How can a binder grip a surface where aromatic rings and aliphatic side chains lie among charged and polar groups? Covering nonpolar surface is generally favorable, but a polar group stripped of its water needs a new partner. That is the problem posed by this site on a nuclear transport factor 2 family protein from Rhizobium leguminosarum.

The target sequence is: MQSSAAAILERWSEAERRGSALDLLEVLADQFVGVGPVGFVLSRETWVARFADGWAYESLVLDDVTFRGAGDWRIGVGTVSQEGVFQGRRTEGRFRATFVLDIGHGKVVAIQFTPIAEPPKTVKT

The starting binder is a nanobody (VHH) of 115 residues: QVQLQESGGGLVQPGGSLRLSCAASGSISGYLQLGWYRQPPGKQREWVATINKEGELNYADSVKGRFAISRDNAKNTVYLQMNDLKPEDTAVYYCNAATFYFESWGQGTQVTVSS

Modelled complex:
């Protein structure tokens, strides 16, 4: 059960890293809903359209993902670290991510990102 | 980097109209949401109106039926048409543009509704 959930998330993260609308449409459920770190609620179509709208990842890493749930549904919780570019502006962030997974159909049903507060970076002498 | 500049504010009598413009230094077609906020004297900034990427319009209850948000992607400009203005509409009005990961704010334009 846990390996099926992990496989779905790997397909999702590969599709994100590639910016592949086709791969995302295959792994996102028809009723998919996503909530970004600024708080916007995105449909499946708007989520996929981010790449055509100018978003490009330089990196996307999932860490410390744990799963819970029963039957055909799982909730994944982990850390998403990203670096990307939008219209020439580079940005980066670390987010606590919640994933709702339908392992019976092999789909991501929902994603929520929450920013993780970072301590100030220390300058070395 | 997108910079936002509001214009069209001013002094107007109650019942009057103003049209605010927000010129972006870059493309607005890739943003998830564009909007107007205002900060009345001595109060916190509050939401006024938004238009999302899908074209859905949303308004604060206090302005419904009186204000209209629109955009012109070719001119990279967002508008707020304000009709039937009231003294409580007095505020600095700010343009906002948001992506999935970040948002940008303008410097603001003053609207004063007074007899």

All structures and binding outcomes here are computed, and none is measured. Numbering runs sequentially along each chain and follows no antibody scheme. Each candidate carries substitutions in the binder and is compared with the reference, the best design so far, which at first is the starting nanobody.

Does L32Y/F100T bind the target better or worse than the reference?

Prediction: Better; modelled binding improves. In CDR1, Tyr32 keeps the leucine's contacts with target Phe40 and Leu42 and also reaches Thr46. In CDR3, Phe100 lies against target Gly36, Pro37, Leu42, Trp47, Arg50 and Phe113. Thr100 keeps only Arg50 of these but forms a backbone-to-backbone hydrogen bond with target Val38, while binder Tyr101 gains target Phe113. The smaller residue may let the loop settle differently, though neither substitution can be credited alone. Both are carried forward.

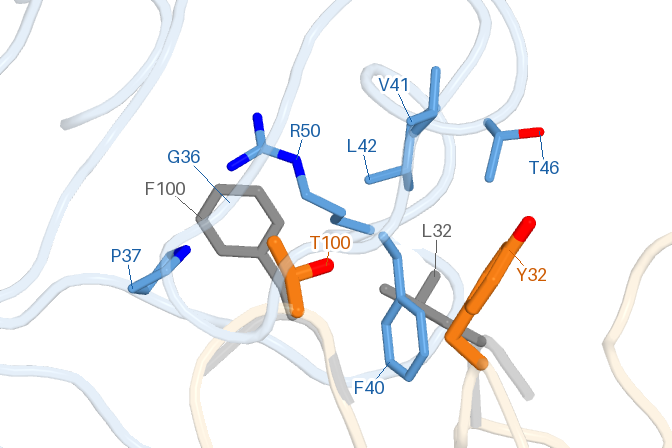
L32Y/F100T is shown with old side chains in gray, new ones in orange and target residues, including Phe40, Leu42, Thr46 and Arg50, in blue. Only one of the repeated predictions is pictured each time, with dashes for its possible hydrogen bonds; only those that persist from model to model count as bonds in the text.

Does T99L make the binder–target association less stable?

Prediction: Yes, the computed association is far less stable. Thr99 in CDR3 rests against target Phe86, whereas the leucine variant cannot be placed reliably. No contacts are available to explain the loss, but extra hydrophobicity alone seems insufficient here. The reference stands.

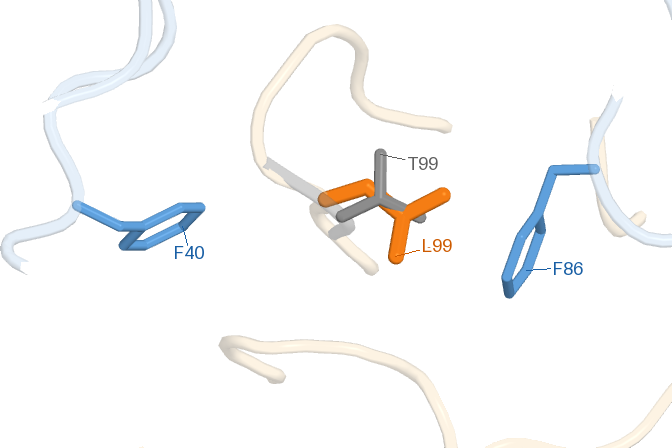
T99L is shown with target Phe40 and Phe86.

Weaker or stronger: the binder with F102L?

Prediction: Much weaker in the model. Phe102 in CDR3 touches target Phe86, Arg89 and Thr91, and leucine retains only Thr91. A flat ring probably suits the neighboring aromatic and guanidinium groups better than a branched chain does. Binder Thr100 gains target Leu42 without making up the difference, and Phe102 stays.

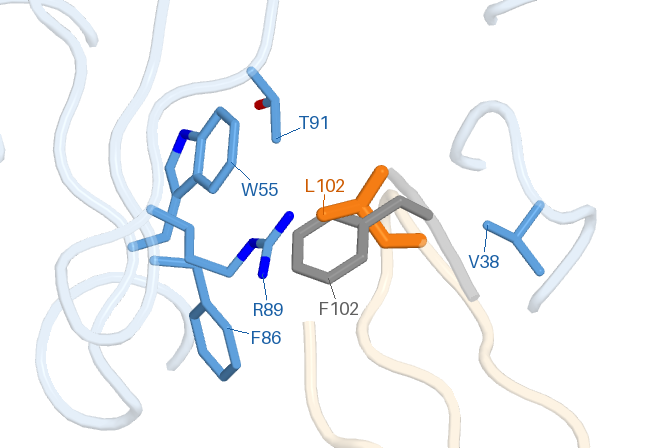
F102L is shown with target Phe86, Arg89 and Thr91.

Is T99V/F102E an upgrade over the reference for binding?

Prediction: No, it is a large predicted downgrade. In the reference, both CDR3 residues touch target Phe86, and binder Phe102 also meets target Arg89 and Thr91. The candidate has no dependable bound arrangement. Placing a carboxylate beside an aromatic surface may be costly, but its effect cannot be separated from the valine's. Neither substitution is kept.

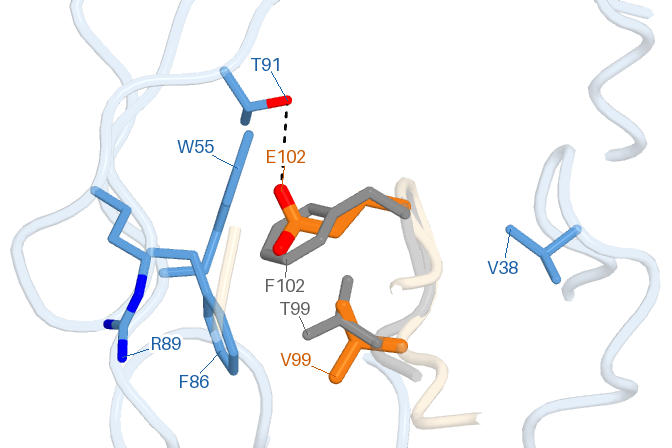
T99V/F102E is shown with target Trp55, Phe86, Arg89 and Thr91.

Would Y31F hurt the binder's grip on the target?

Prediction: No, binding is expected to hold steady. Either ring at this CDR1 position lies against target Phe86, which suggests that the tyrosine hydroxyl contributes little. The reference keeps Tyr31.

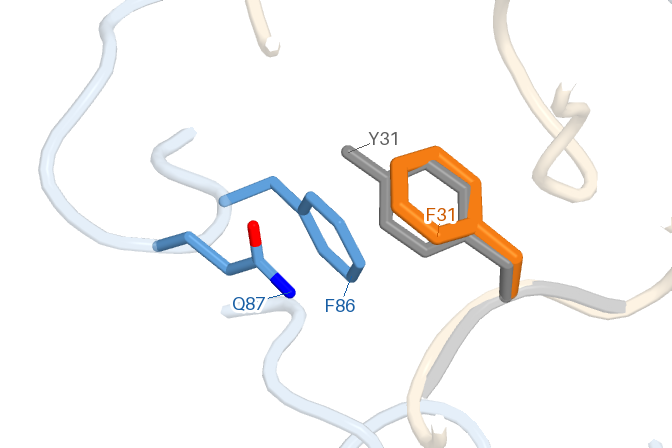
Y31F is shown with target Phe86 and Gln87.

Does T99W bind better or worse than the reference?

Prediction: Better; computed binding improves. Where threonine meets only target Phe86, tryptophan also spans Arg50, Asp53 and Trp55 and hydrogen-bonds to Asp53. Its indole offers a broad face and an NH donor, a plausible match for this partly aromatic, partly charged patch. Binder Tyr101 also gains target Phe95. The gain comes despite the loss of backbone hydrogen bonds from binder Ser27 to target Gln87 and from binder Thr100 to target Val38, and of binder Lys53's packing against target Asp53. Trp99 joins the reference.

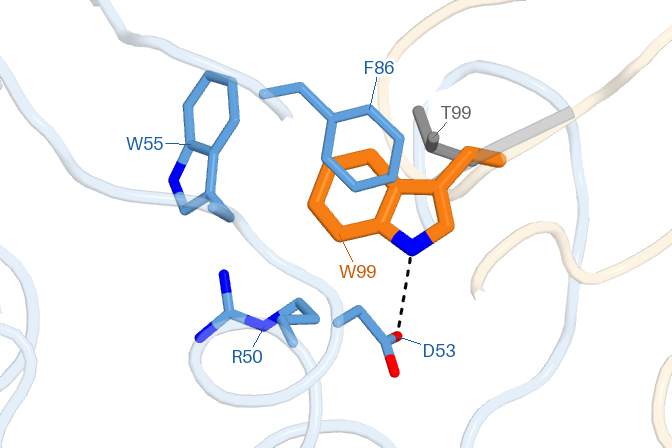
T99W is shown with target Arg50, Asp53, Trp55 and Phe86.

Does A98Y/W99L make the association less stable?

Prediction: Yes, modelled stability falls sharply. Ala98 in CDR3 sits against target Phe40, where a tyrosine might be crowded, and leucine at 99 cannot reproduce the indole's reach or its hydrogen bond. With no trustworthy structure and two simultaneous changes, the cause remains open. The reference is unchanged.

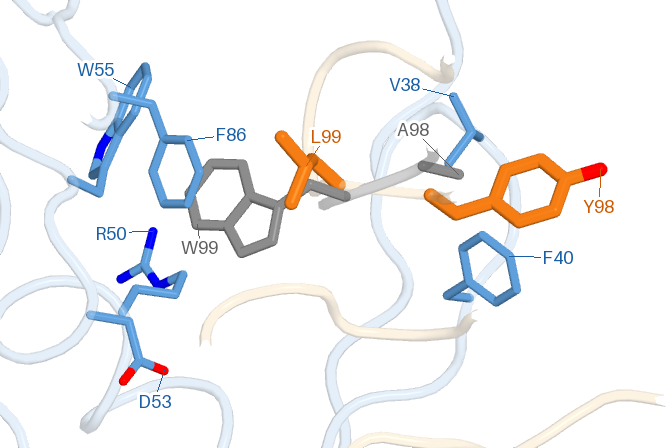
A98Y/W99L is shown with target Phe40, Asp53, Trp55 and Phe86.

Weaker or stronger: the binder with Y101R?

Prediction: Far weaker, as computed. Tyr101 in CDR3 nestles among target Pro37, Trp55, Gln82, Phe95 and Phe113 and hydrogen-bonds to Arg50 and Tyr57. The arginine variant's placement is uncertain, but a positive charge probably fits poorly in a largely nonpolar pocket beside target Arg50. Tyr101 stays.

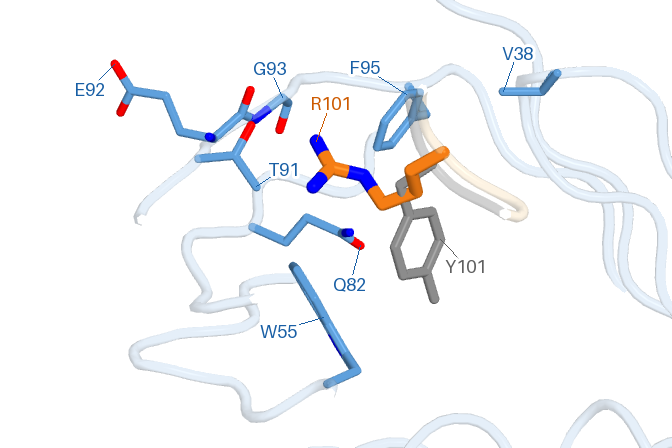
Y101R is shown with target Trp55, Gln82 and Phe95.

Is G30S an upgrade over the reference?

Prediction: Yes, it is a predicted upgrade. Gly30 in CDR1 only grazes target Asp53 and Gln87. Serine rests against Asp53 and hydrogen-bonds to its backbone, and binder Ser27 regains its backbone hydrogen bond to target Gln87. A small polar side chain may both anchor the loop and reduce its flexibility. Ser30 is carried forward.

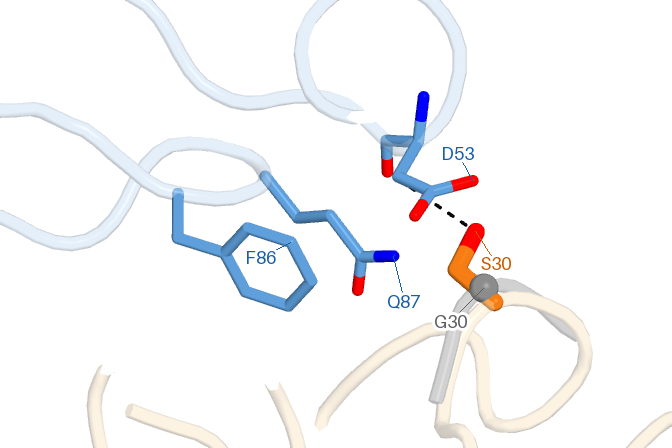
G30S is shown with target Asp53, Phe86 and Gln87.

With Ser30 and Trp99 in the binder, would Y31F hurt its grip?

Prediction: No, modelled binding is again about the same. The ring still meets target Phe86, so the hydroxyl appears dispensable in this setting too. The reference retains Tyr31.

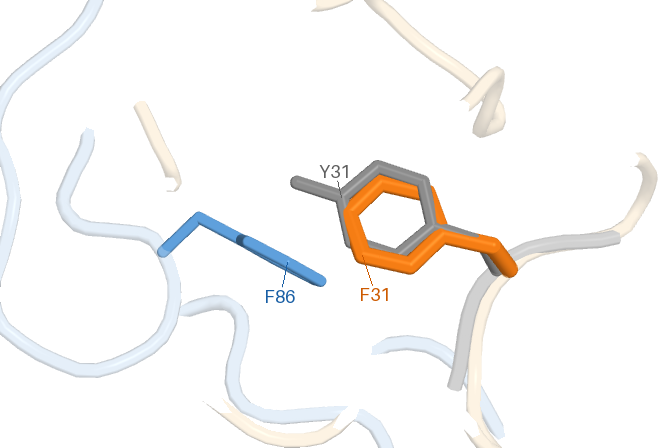
Y31F is shown with target Phe86.

Does S30D bind better or worse than the reference?

Prediction: Worse; predicted binding drops. Aspartate still touches target Asp53 and gains a hydrogen bond to Gln87, but it loses the bond to the Asp53 backbone and brings two negative charges together. Repulsion is a likely cause. Binder framework residue Gln3 also loses contact with target Arg89. Ser30 stays.

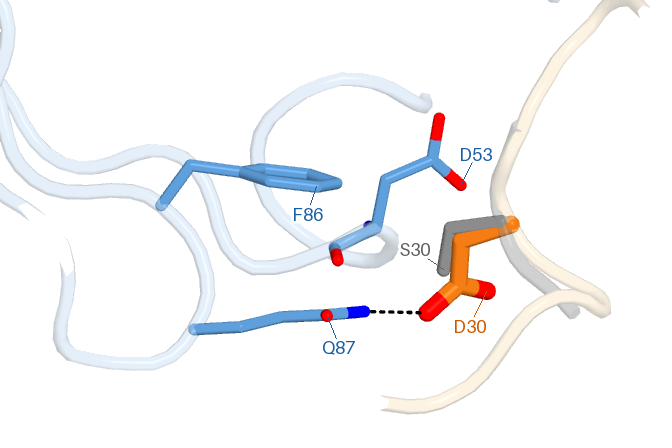
S30D is shown with target Asp53, Phe86 and Gln87.

Does Y31G/W99N make the association less stable?

Prediction: Yes, it is expected to be far less stable. The candidate removes two rings that meet target Phe86, one in CDR1 and one in CDR3, and no reliable complex emerges. Lost aromatic surface is a plausible cause, although each substitution's share is unknown. Neither is adopted.

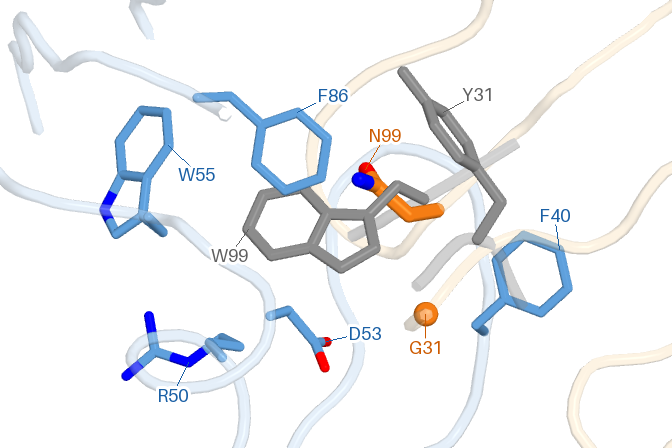
Y31G/W99N is laid onto the earlier design's pose, with target Arg50, Asp53, Trp55 and Phe86.

Weaker or stronger: the binder with L34N/W99N?

Prediction: Much weaker in the model. Asn99 merely brushes target Val38, Phe40 and Phe86, giving up the tryptophan's broad packing and its bond to target Asp53. Binder Gln3 loses target Arg89 as well. Position 34 in CDR1 has no consistent target contact with either side chain, but a polar replacement could disturb the nanobody's own packing, so Asn99 cannot take all the blame. The reference stands.

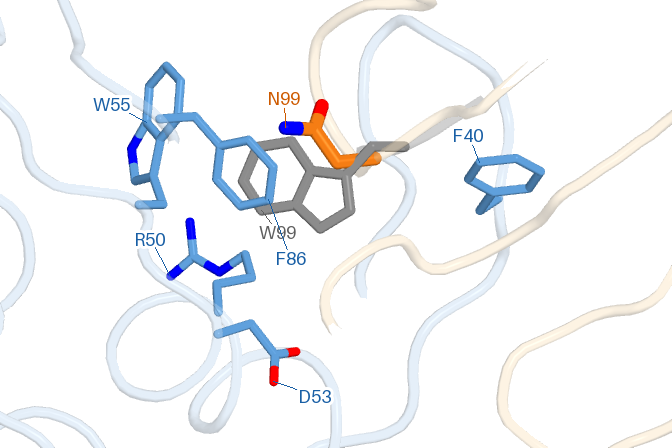
W99N is shown with target Phe40, Asp53, Trp55 and Phe86.

Is Y31S an upgrade over the reference?

Prediction: No, it is a steep computed downgrade. Ser31 leaves target Phe86 and touches Asp53 instead. Contacts shift across CDR1: binder Tyr32 picks up target Phe86 and binder Ser29 hydrogen-bonds to target Gln87, while the bonds made by binder Ser27 and Ser30 disappear. Binder Gln3 also loses target Arg89. Since phenylalanine is tolerated here, the ring probably helps hold the loop in position. Tyr31 stays.

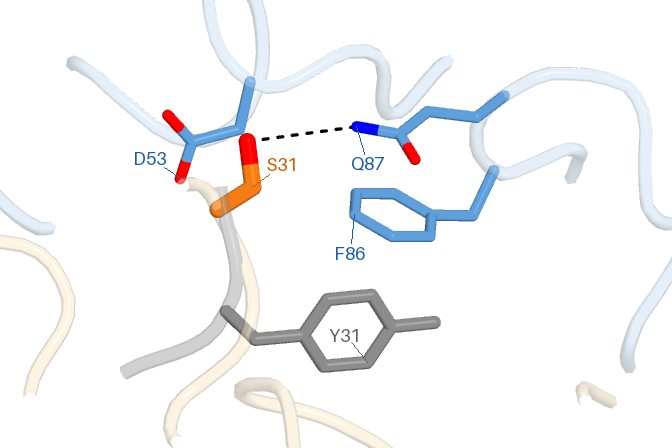
Y31S is shown with target Asp53, Phe86 and Gln87.

Would Y101F hurt the binder's grip?

Prediction: Yes, it is expected to weaken binding. Phenylalanine keeps target Pro37 and Phe113 and lies against Trp47 and Arg50, but loses Trp55, Gln82, Phe95 and the hydrogen bonds to Arg50 and Tyr57. Nearby, binder Phe102 gains target Trp55 and binder Thr100 loses target Arg50. Unlike the hydroxyl of binder Tyr31, this one seems to orient its ring, and it remains in the reference.

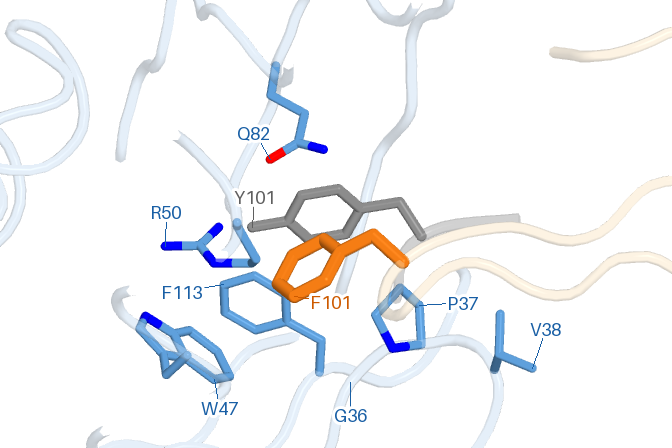
Y101F is shown with target Pro37, Trp47, Arg50 and Phe113.

Does S27E bind better or worse than the reference?

Prediction: Neither; computed binding is about the same. The backbone hydrogen bond from this CDR1 position to target Gln87 gives way to a glancing contact, and binder Gln3 loses target Arg89. Both interactions therefore appear to matter little. Ser27 is retained.

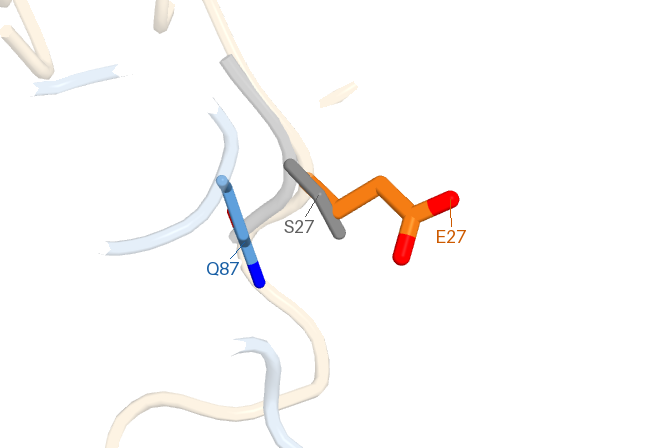
S27E is shown with target Gln87.

Does W99Y make the association less stable?

Prediction: Yes, predicted stability drops greatly. Tyrosine keeps target Trp55 and Phe86 but loses Arg50 and Asp53, including the hydrogen bond. Binder Thr100 also loses target Arg50 while recovering its backbone bond to target Val38, and binder Ser30 gains target Phe86. Aromatic character alone apparently cannot replace the indole's shape and donor position. Trp99 stays.

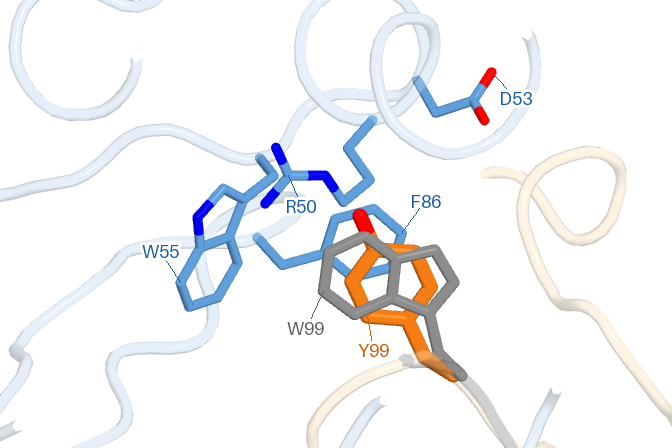
W99Y is shown with target Arg50, Asp53, Trp55 and Phe86.

Weaker or stronger: the binder with W99P?

Prediction: Far weaker, as modelled. Proline has no indole to span target Arg50, Asp53, Trp55 and Phe86, and its constrained backbone may distort CDR3. The binding geometry is too uncertain to confirm either explanation. The reference is unchanged.

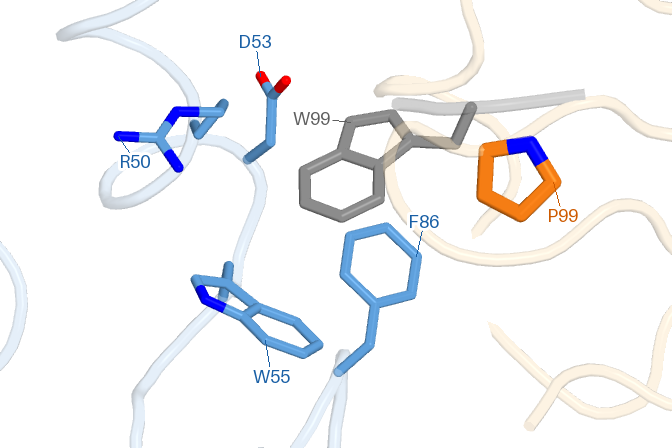
W99P is laid onto the earlier design's pose, with target Arg50, Asp53, Trp55 and Phe86.

The best design overall carries G30S/L32Y/T99W/F100T. It is predicted to bind far better than the starting nanobody, with moderate confidence in the modelled interface.

Its sequence is: QVQLQESGGGLVQPGGSLRLSCAASGSISSYYQLGWYRQPPGKQREWVATINKEGELNYADSVKGRFAISRDNAKNTVYLQMNDLKPEDTAVYYCNAAWTYFESWGQGTQVTVSS

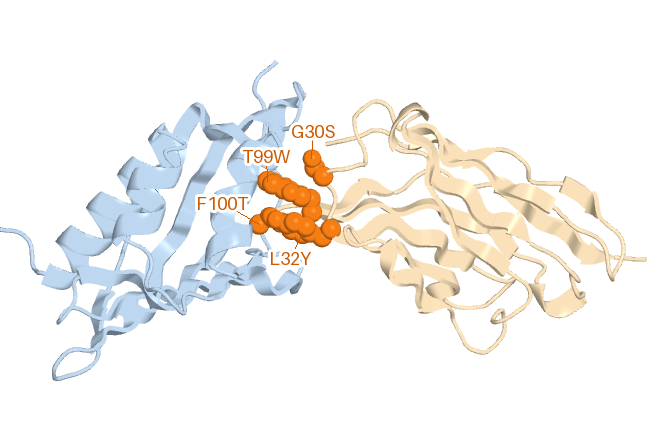
The whole final complex is shown with the target in pale blue, the binder in pale orange and the side chains that differ from the start as orange spheres.

For this target, the predictions favor an aromatic CDR3 whose polar groups find partners. Binder position 99 does best with tryptophan, which covers target Trp55 and Phe86 while bonding to Asp53. Position 101 favors tyrosine, with its ring in the nonpolar pocket and hydrogen bonds to target Arg50 and Tyr57. Position 102 favors phenylalanine over leucine beside target Phe86. More rings are not automatically better in this loop, since binder Thr100 and Tyr32 are favored over the original Phe100 and Leu32, though only as a pair.

In CDR1, the predictions favor a small, neutral hydrogen-bonding residue at 30 and a ring, either tyrosine or phenylalanine, at 31, while position 27 tolerates glutamate. They argue against a negative charge at 30 beside target Asp53, arginine or loss of the hydroxyl at 101, removal of the rings around target Phe86, and exchange of binder Trp99 for any of the smaller residues tried.